User: The target is the Retrotransposon Copia-like N-terminal domain-containing protein from Linum trigynum.

Target sequence: MSGETVINLDEANTIITLNPASQLPTKLSSDNFPTWRAQLLTLLRGLDFLKFLDGTHPAPTADAPVADHRRWYRQDQLLLHSILASMSPGVAPYVSAATNSRQAWMTRYGTTPNKGQV

Starting minibinder: SKKLDKLLKKMEAEIEAIEEIAEEAEDEGDELGKAAKKFLKTAKKLLKKLKKAIKKGNEEKGLSVVLSFAYQASDEGLISYEDMDEFMAIIDQ

Modelled complex:
Amino acid sequence: MSGETVINLDEANTIITLNPASQLPTKLSSDNFPTWRAQLLTLLRGLDFLKFLDGTHPAPTADAPVADHRRWYRQDQLLLHSILASMSPGVAPYVSAATNSRQAWMTRYGTTPNKGQV
Amino acid sequence: SKKLDKLLKKMEAEIEAIEEIAEEAEDEGDELGKAAKKFLKTAKKLLKKLKKAIKKGNEEKGLSVVLSFAYQASDEGLISYEDMDEFMAIIDQ
Repeated sequence: MSGETVINLDEANTIITLNPASQLPTKLSSDNFPTWRAQLLTLLRGLDFLKFLDGTHPAPTADAPVADHRRWYRQDQLLLHSILASMSPGVAPYVSAATNSRQAWMTRYGTTPNKGQV
Repeated sequence: SKKLDKLLKKMEAEIEAIEEIAEEAEDEGDELGKAAKKFLKTAKKLLKKLKKAIKKGNEEKGLSVVLSFAYQASDEGLISYEDMDEFMAIIDQ
């Protein structure tokens, strides 16, 4: 199953950590959203993580094994951490209530899902 | 199991809170209330699945059901960060 669209257990056993200090050096502030957005989206595109933000890779269903849920959650939380770490102190409070990466992304981007697609 | 009983109790409490959100949503502009009303159908199906898993002693299935509930409720903004943490803490015991 190695290379198709179906998530397999071997891929799910690998969690990819991010280094926001080096990978997202521009912190989101009130006046640099386009630069910050470009920095974030190009990184996530390269890692194939845009799917966490655009709704095409939701959490596993109730029929999936617990291990699939845990892997999904851990990867999402590391992505969420990186998004929050890339925010300046003046911006972070507006997003700090987010519990997943898509929620953090949607809080700053607007109200319609189709506008944030890359 | 004792873990699933704790999770059932918490899930029931969260569903009750979500029902209150849905009931108090009288304004057509209340997006949280709309999300609550929509999610409640799914939430109640998941509750039935959890109770069935507990009756059958299927802890793995019960945990998967709770995880599915917690994440979907969180994605809709219907439970807080603290509620999510509590679910995860019980699951990881």

Expert: All structures and outcomes here come from computing and comparing predicted interfaces, not from measurement.

User: Tighter or looser binding after swapping the binder's Ser74 to Arg and Asp75 to Gln?

Expert: Looser, by prediction. Ser74 hydrogen-bonds to target Thr99 and Gln103, while Asp75 makes little contact. Both replacements bond to Thr99 through their backbones, but the binder shifts, and its Glu60 and Lys61 lose bonds to the target backbone. Neither swap can be blamed alone.

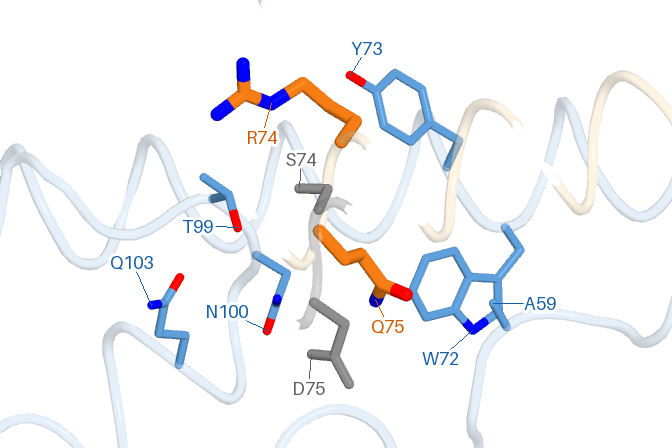
Ser74 to Arg and Asp75 to Gln, with old side chains gray, new ones orange, and target residues including Thr99, Asn100 and Gln103 blue. These views use one predicted model apiece and draw its polar contacts as dashes; the description keeps to bonds found in a majority of the models.

User: What's the effect of Ser74 to Asp?

Expert: Negative, in the model. Aspartate keeps the bond to target Thr99, but its backbone bonds to target Asn100 instead of Gln103, and binder Met88 loses contact with target Tyr73. The starting sequence remains the working design.

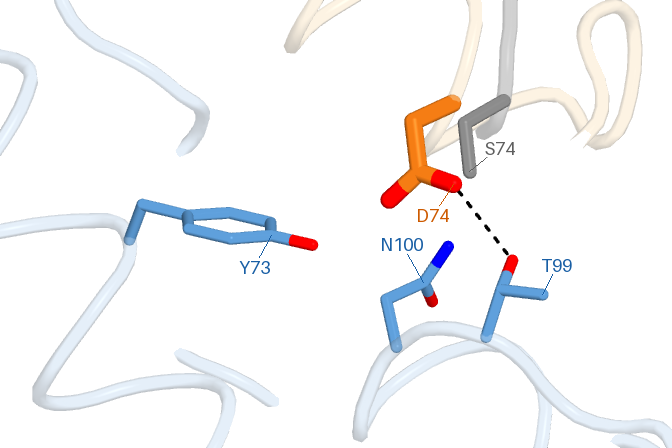
Ser74 to Asp, with target Tyr73, Thr99 and Asn100.

User: Is the variant with Leu67 to Tyr and Ser68 to Ala a better binder than the working design?

Expert: Yes, it's predicted to be better, and both swaps carry forward. Leu67 rests against target Val66 and His69, whereas the larger tyrosine lies against His69 and Arg70. Ala68 touches target Ala62, as serine does.

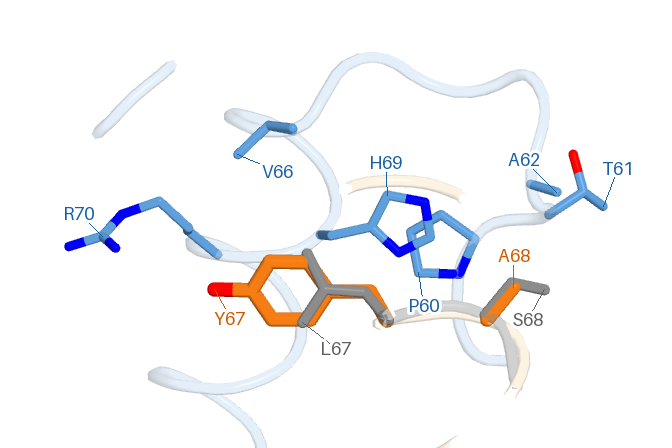
Leu67 to Tyr and Ser68 to Ala, with target Ala62, Val66, His69 and Arg70.

User: True or false: reverting Tyr67 to Leu would boost affinity.

Expert: False; predicted affinity goes down. Leucine trades target Arg70 for Val66, and binder Glu60 and Asp75 lose hydrogen bonds. Since Ala68 stays, this isolates a benefit from tyrosine, whose ring may suit the flat groups of histidine and arginine.

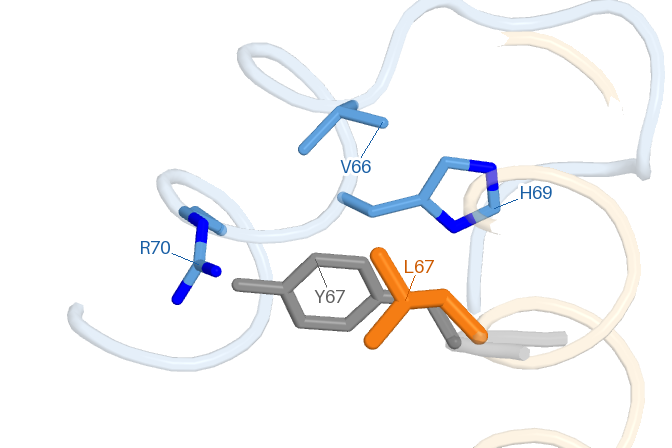
Tyr67 to Leu, with target Val66, His69 and Arg70.

User: Tighter or looser after Ser64 to Phe and Val65 to Ala?

Expert: Far looser, as modelled. Binder Ser64 hydrogen-bonds to the backbone of target Ala64 and Val66, while binder Val65 only grazes target Ala62. The variant has no reliable placement. A ring may not fit so near the target backbone, though either swap could contribute.

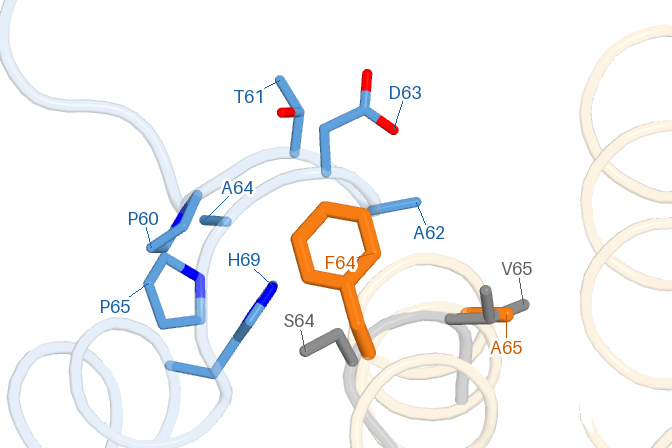
Ser64 to Phe and Val65 to Ala, laid onto the earlier pose, with target Ala62, Ala64 and Pro65.

User: What's the effect of Ser74 to Asp on the current working design?

Expert: Negative again, by prediction. The bond to target Thr99 survives, but the backbone bond to target Gln103 goes, as does binder Asp75's bond to target Asn100. A negative charge may be unwelcome here.

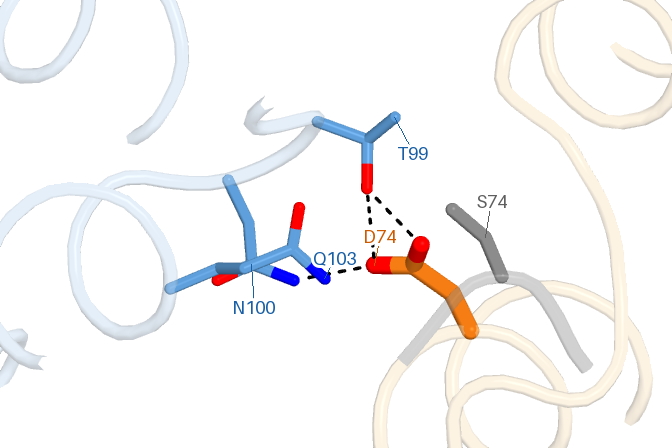
Ser74 to Asp, with target Thr99, Asn100 and Gln103.

User: Does Ser64 to Leu make a better binder?

Expert: No, it's predicted to be far poorer. Leucine cannot make serine's side-chain bonds to the target backbone, and no dependable bound arrangement emerges. Either its bulk or the missing hydroxyl could be responsible.

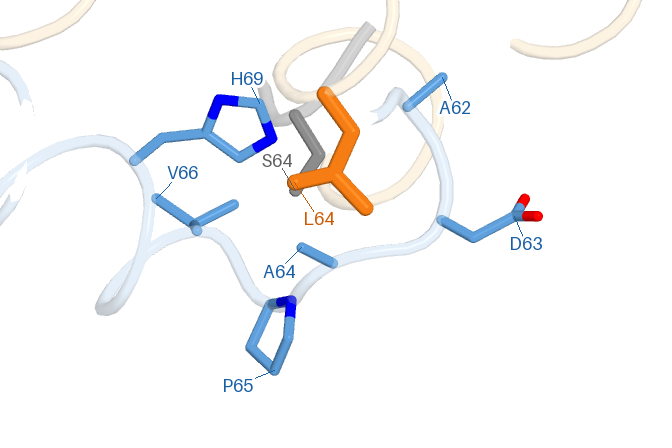
Ser64 to Leu, with target Ala64, Pro65, Val66 and His69.

User: True or false: Tyr81 to Asn would raise affinity.

Expert: False; computed affinity stays level. Tyrosine only brushes target Gln77 and Thr99, so there is probably little to lose. Asparagine settles against Thr99 without evident benefit, and Tyr81 stays.

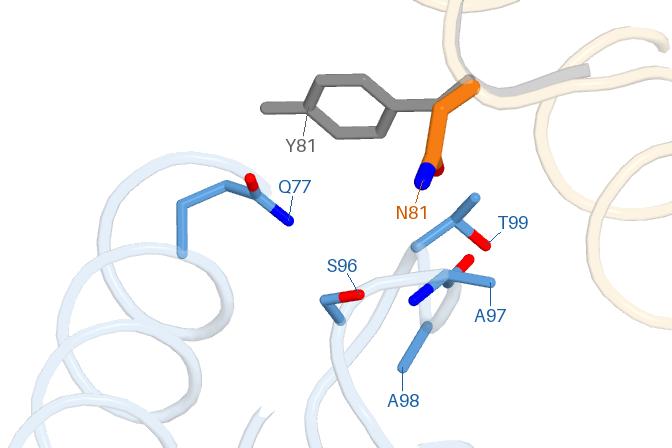
Tyr81 to Asn, with target Gln77 and Thr99.

User: Tighter or looser after Glu60 to Ile and Met84 to Val?

Expert: Much looser, in the prediction. Glu60 rests on target Val66 and hydrogen-bonds to its backbone, while Met84 hardly reaches target Tyr73. The variant cannot be placed with confidence. Losing glutamate's bond is a plausible cause, but the paired swaps leave that open.

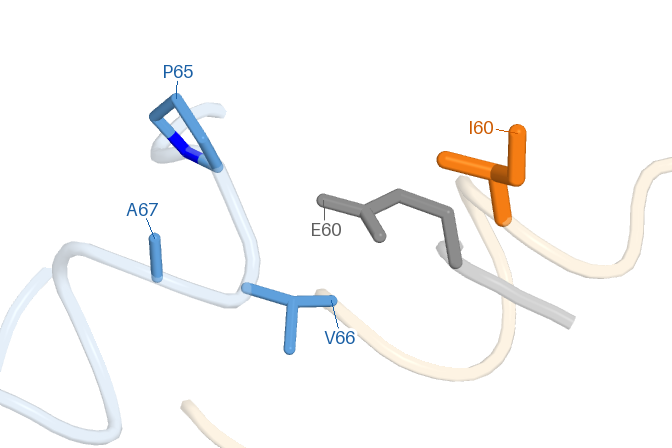
Glu60 to Ile, with target Pro65, Val66 and Ala67.

User: How does Lys49 to Leu affect binding?

Expert: Neutral, as computed. Lysine only skims target Asp63, and leucine makes no lasting contact, suggesting a peripheral position. The swap isn't kept.

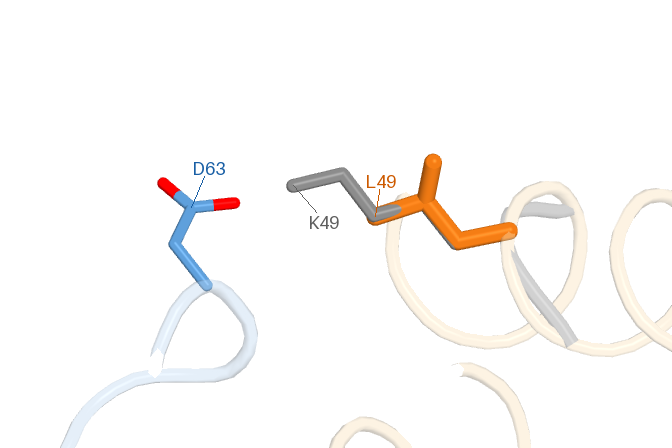
Lys49 to Leu, with target Asp63.

User: Is the Ala68 to Leu variant better than the working design?

Expert: No, they're predicted to be on par. Leucine adds target Thr61 to alanine's contact with Ala62, and binder Tyr67 and Tyr81 gain contacts too. However, binder Lys61 loses its bond to target Ala62's backbone, perhaps offsetting the gains. Ala68 stays.

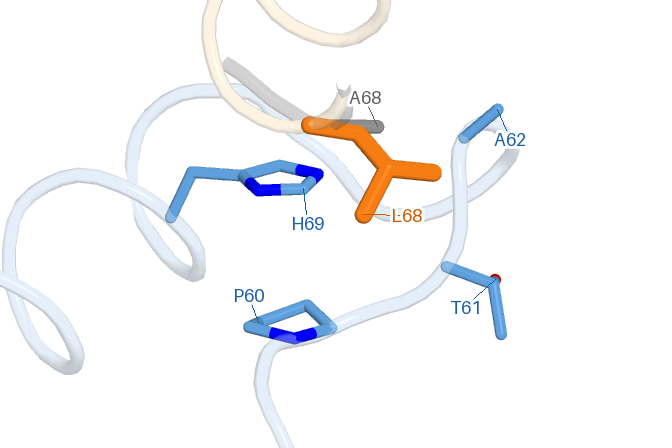
Ala68 to Leu, with target Thr61 and Ala62.

User: True or false: Glu60 to Val would boost affinity.

Expert: False; expected affinity falls sharply. Valine's side chain cannot accept a hydrogen bond from target Val66's backbone as glutamate's can, and the model finds no convincing pose. Changing this position alone is enough to do the damage.

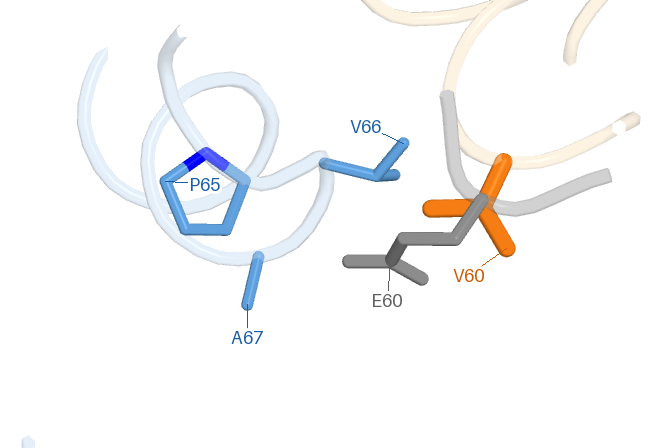
Glu60 to Val, with target Pro65, Val66 and Ala67.

User: Tighter or looser after Tyr71 to Phe?

Expert: Tighter, by prediction, so Phe71 joins the working design. The ring gives up its contact and hydrogen bond with target Asn100, keeps target Ala59 and Trp72, and gains target His69 and Tyr73. Without the hydroxyl, it seems to nestle better into this largely aromatic patch.

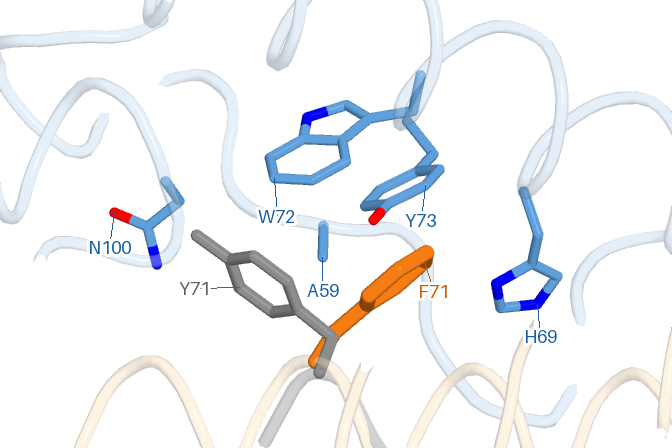
Tyr71 to Phe, with target Ala59, His69, Trp72, Tyr73 and Asn100.

User: What's the effect of Ser64 to Glu together with Asp75 to Tyr?

Expert: Strongly negative, in the model. The swaps remove side chains that bond to the target backbone and to target Asn100, leaving no trustworthy pose. Crowding at binder position 64 would fit the earlier variants, though Tyr75 may also hurt.

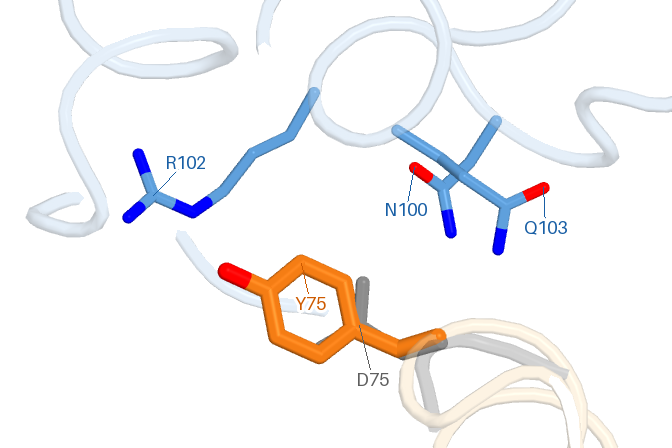
Asp75 to Tyr, laid onto the earlier pose, with target Asn100, Arg102 and Gln103.

User: Does Ser64 to Ala give a better binder?

Expert: No, predicted binding is about equal, and Ser64 stays. Alanine loses the bonds to the backbone of target Ala64 and Val66, and binder Leu63 slips off Val66. That this costs so little suggests small size matters more here than hydrogen bonding.

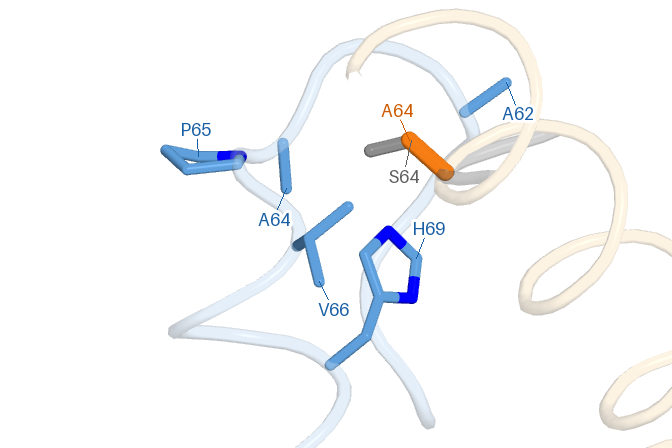
Ser64 to Ala, with target Ala62, Ala64, Val66 and His69.

User: True or false: Lys49 to Leu would raise affinity now that Phe71 is present.

Expert: False; modelled affinity stays level. Again, a glancing contact with target Asp63 disappears and nothing steady replaces it. Lys49 remains.

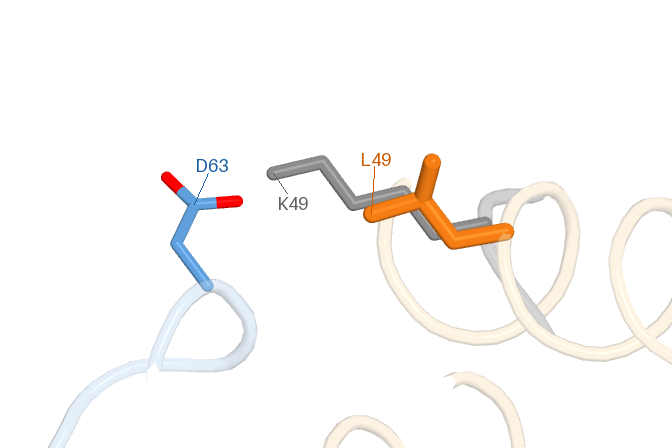
Lys49 to Leu, with target Asp63.

User: Tighter or looser after Met88 to Leu?

Expert: Neither, really, by prediction. Both side chains lean on target Tyr73, which apparently accepts either hydrophobic partner. Met88 stays.

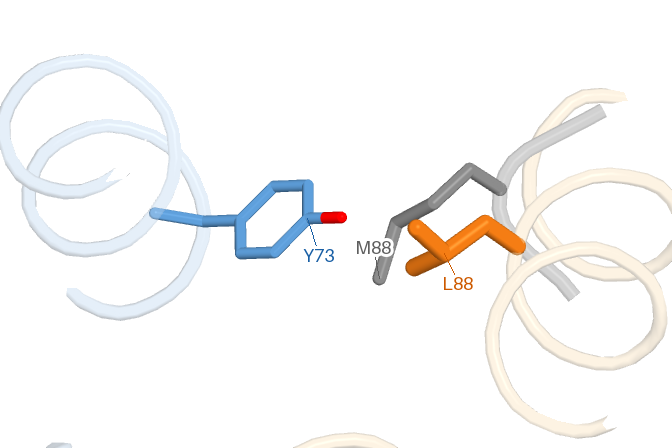
Met88 to Leu, with target Tyr73.

User: What's the effect of Tyr81 to Arg?

Expert: Positive, as computed, and Arg81 carries forward. Tyrosine only grazes target Thr99, whereas arginine lies against it and hydrogen-bonds to target Gln77 and the backbone of target Ala98. Its long, flexible side chain probably brings donors within reach of these polar groups.

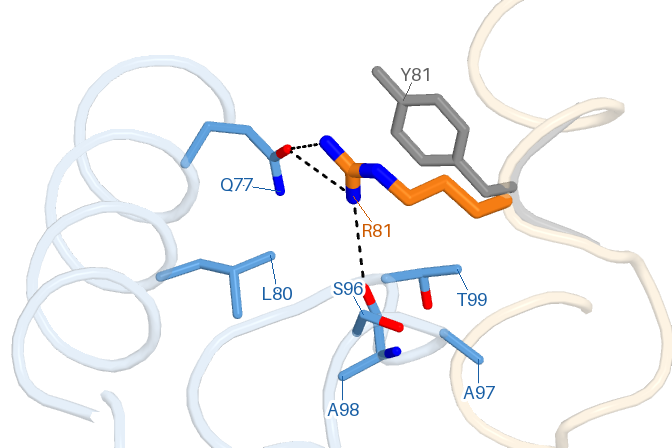
Tyr81 to Arg, with target Gln77, Ala98 and Thr99.

User: Is the variant with Glu60 to Ser and Ala68 to Thr a better binder?

Expert: No, it's predicted to be poorer. Threonine keeps alanine's contacts with target Thr61 and Ala62 and adds a bond to the latter's backbone. The short Ser60, though, loses glutamate's bond to target Val66 and scarcely reaches it. That loss is the likelier cause, although neither swap is tested alone.

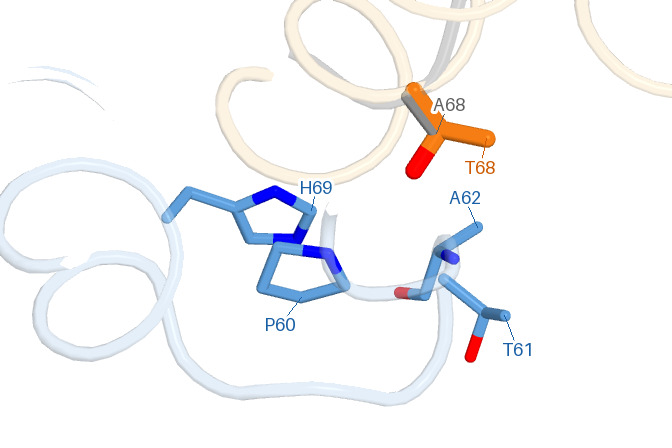
Ala68 to Thr, with target Thr61 and Ala62.

User: Which design comes out best overall?

Expert: The one combining Leu67 to Tyr, Ser68 to Ala, Tyr71 to Phe and Tyr81 to Arg. It is predicted to bind far better than the start, with a confidently modelled interface.

Final sequence: SKKLDKLLKKMEAEIEAIEEIAEEAEDEGDELGKAAKKFLKTAKKLLKKLKKAIKKGNEEKGLSVVYAFAFQASDEGLISREDMDEFMAIIDQ

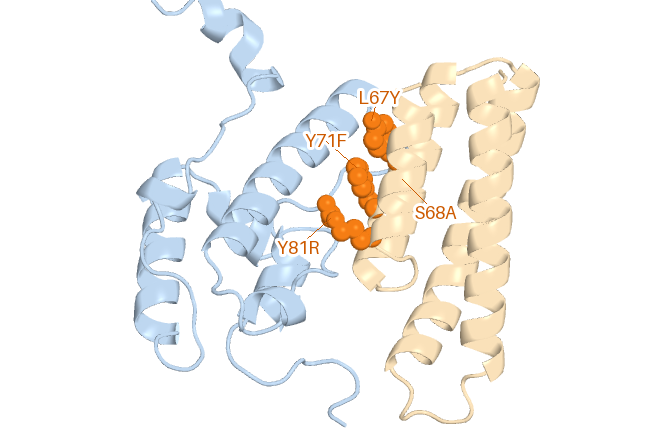
The final complex, with the target pale blue, the binder pale orange, and side chains that differ from the start as orange spheres.

User: What does this target want from a binder?

Expert: The predictions favor an interface carried mainly by the binder's third helix. There, Glu60 reaches the backbone of target Val66, and position 64 stays small, as serine or alanine. Tyrosine suits position 67, against target His69 and Arg70, and phenylalanine suits 71, against target His69, Trp72 and Tyr73. Position 68 takes alanine or leucine, while Ser74 and Asp75 meet the target's polar Thr99, Asn100 and Gln103.

On the fourth helix, they favor arginine at 81 for hydrogen bonding and accept methionine or leucine at 88. Binder Lys61 and Asp92 form salt bridges with target Asp63 and Arg70, though no variant tests them.

The predictions argue against bulk at binder position 64, aspartate at 74, and trading Glu60 for a branched hydrophobic residue.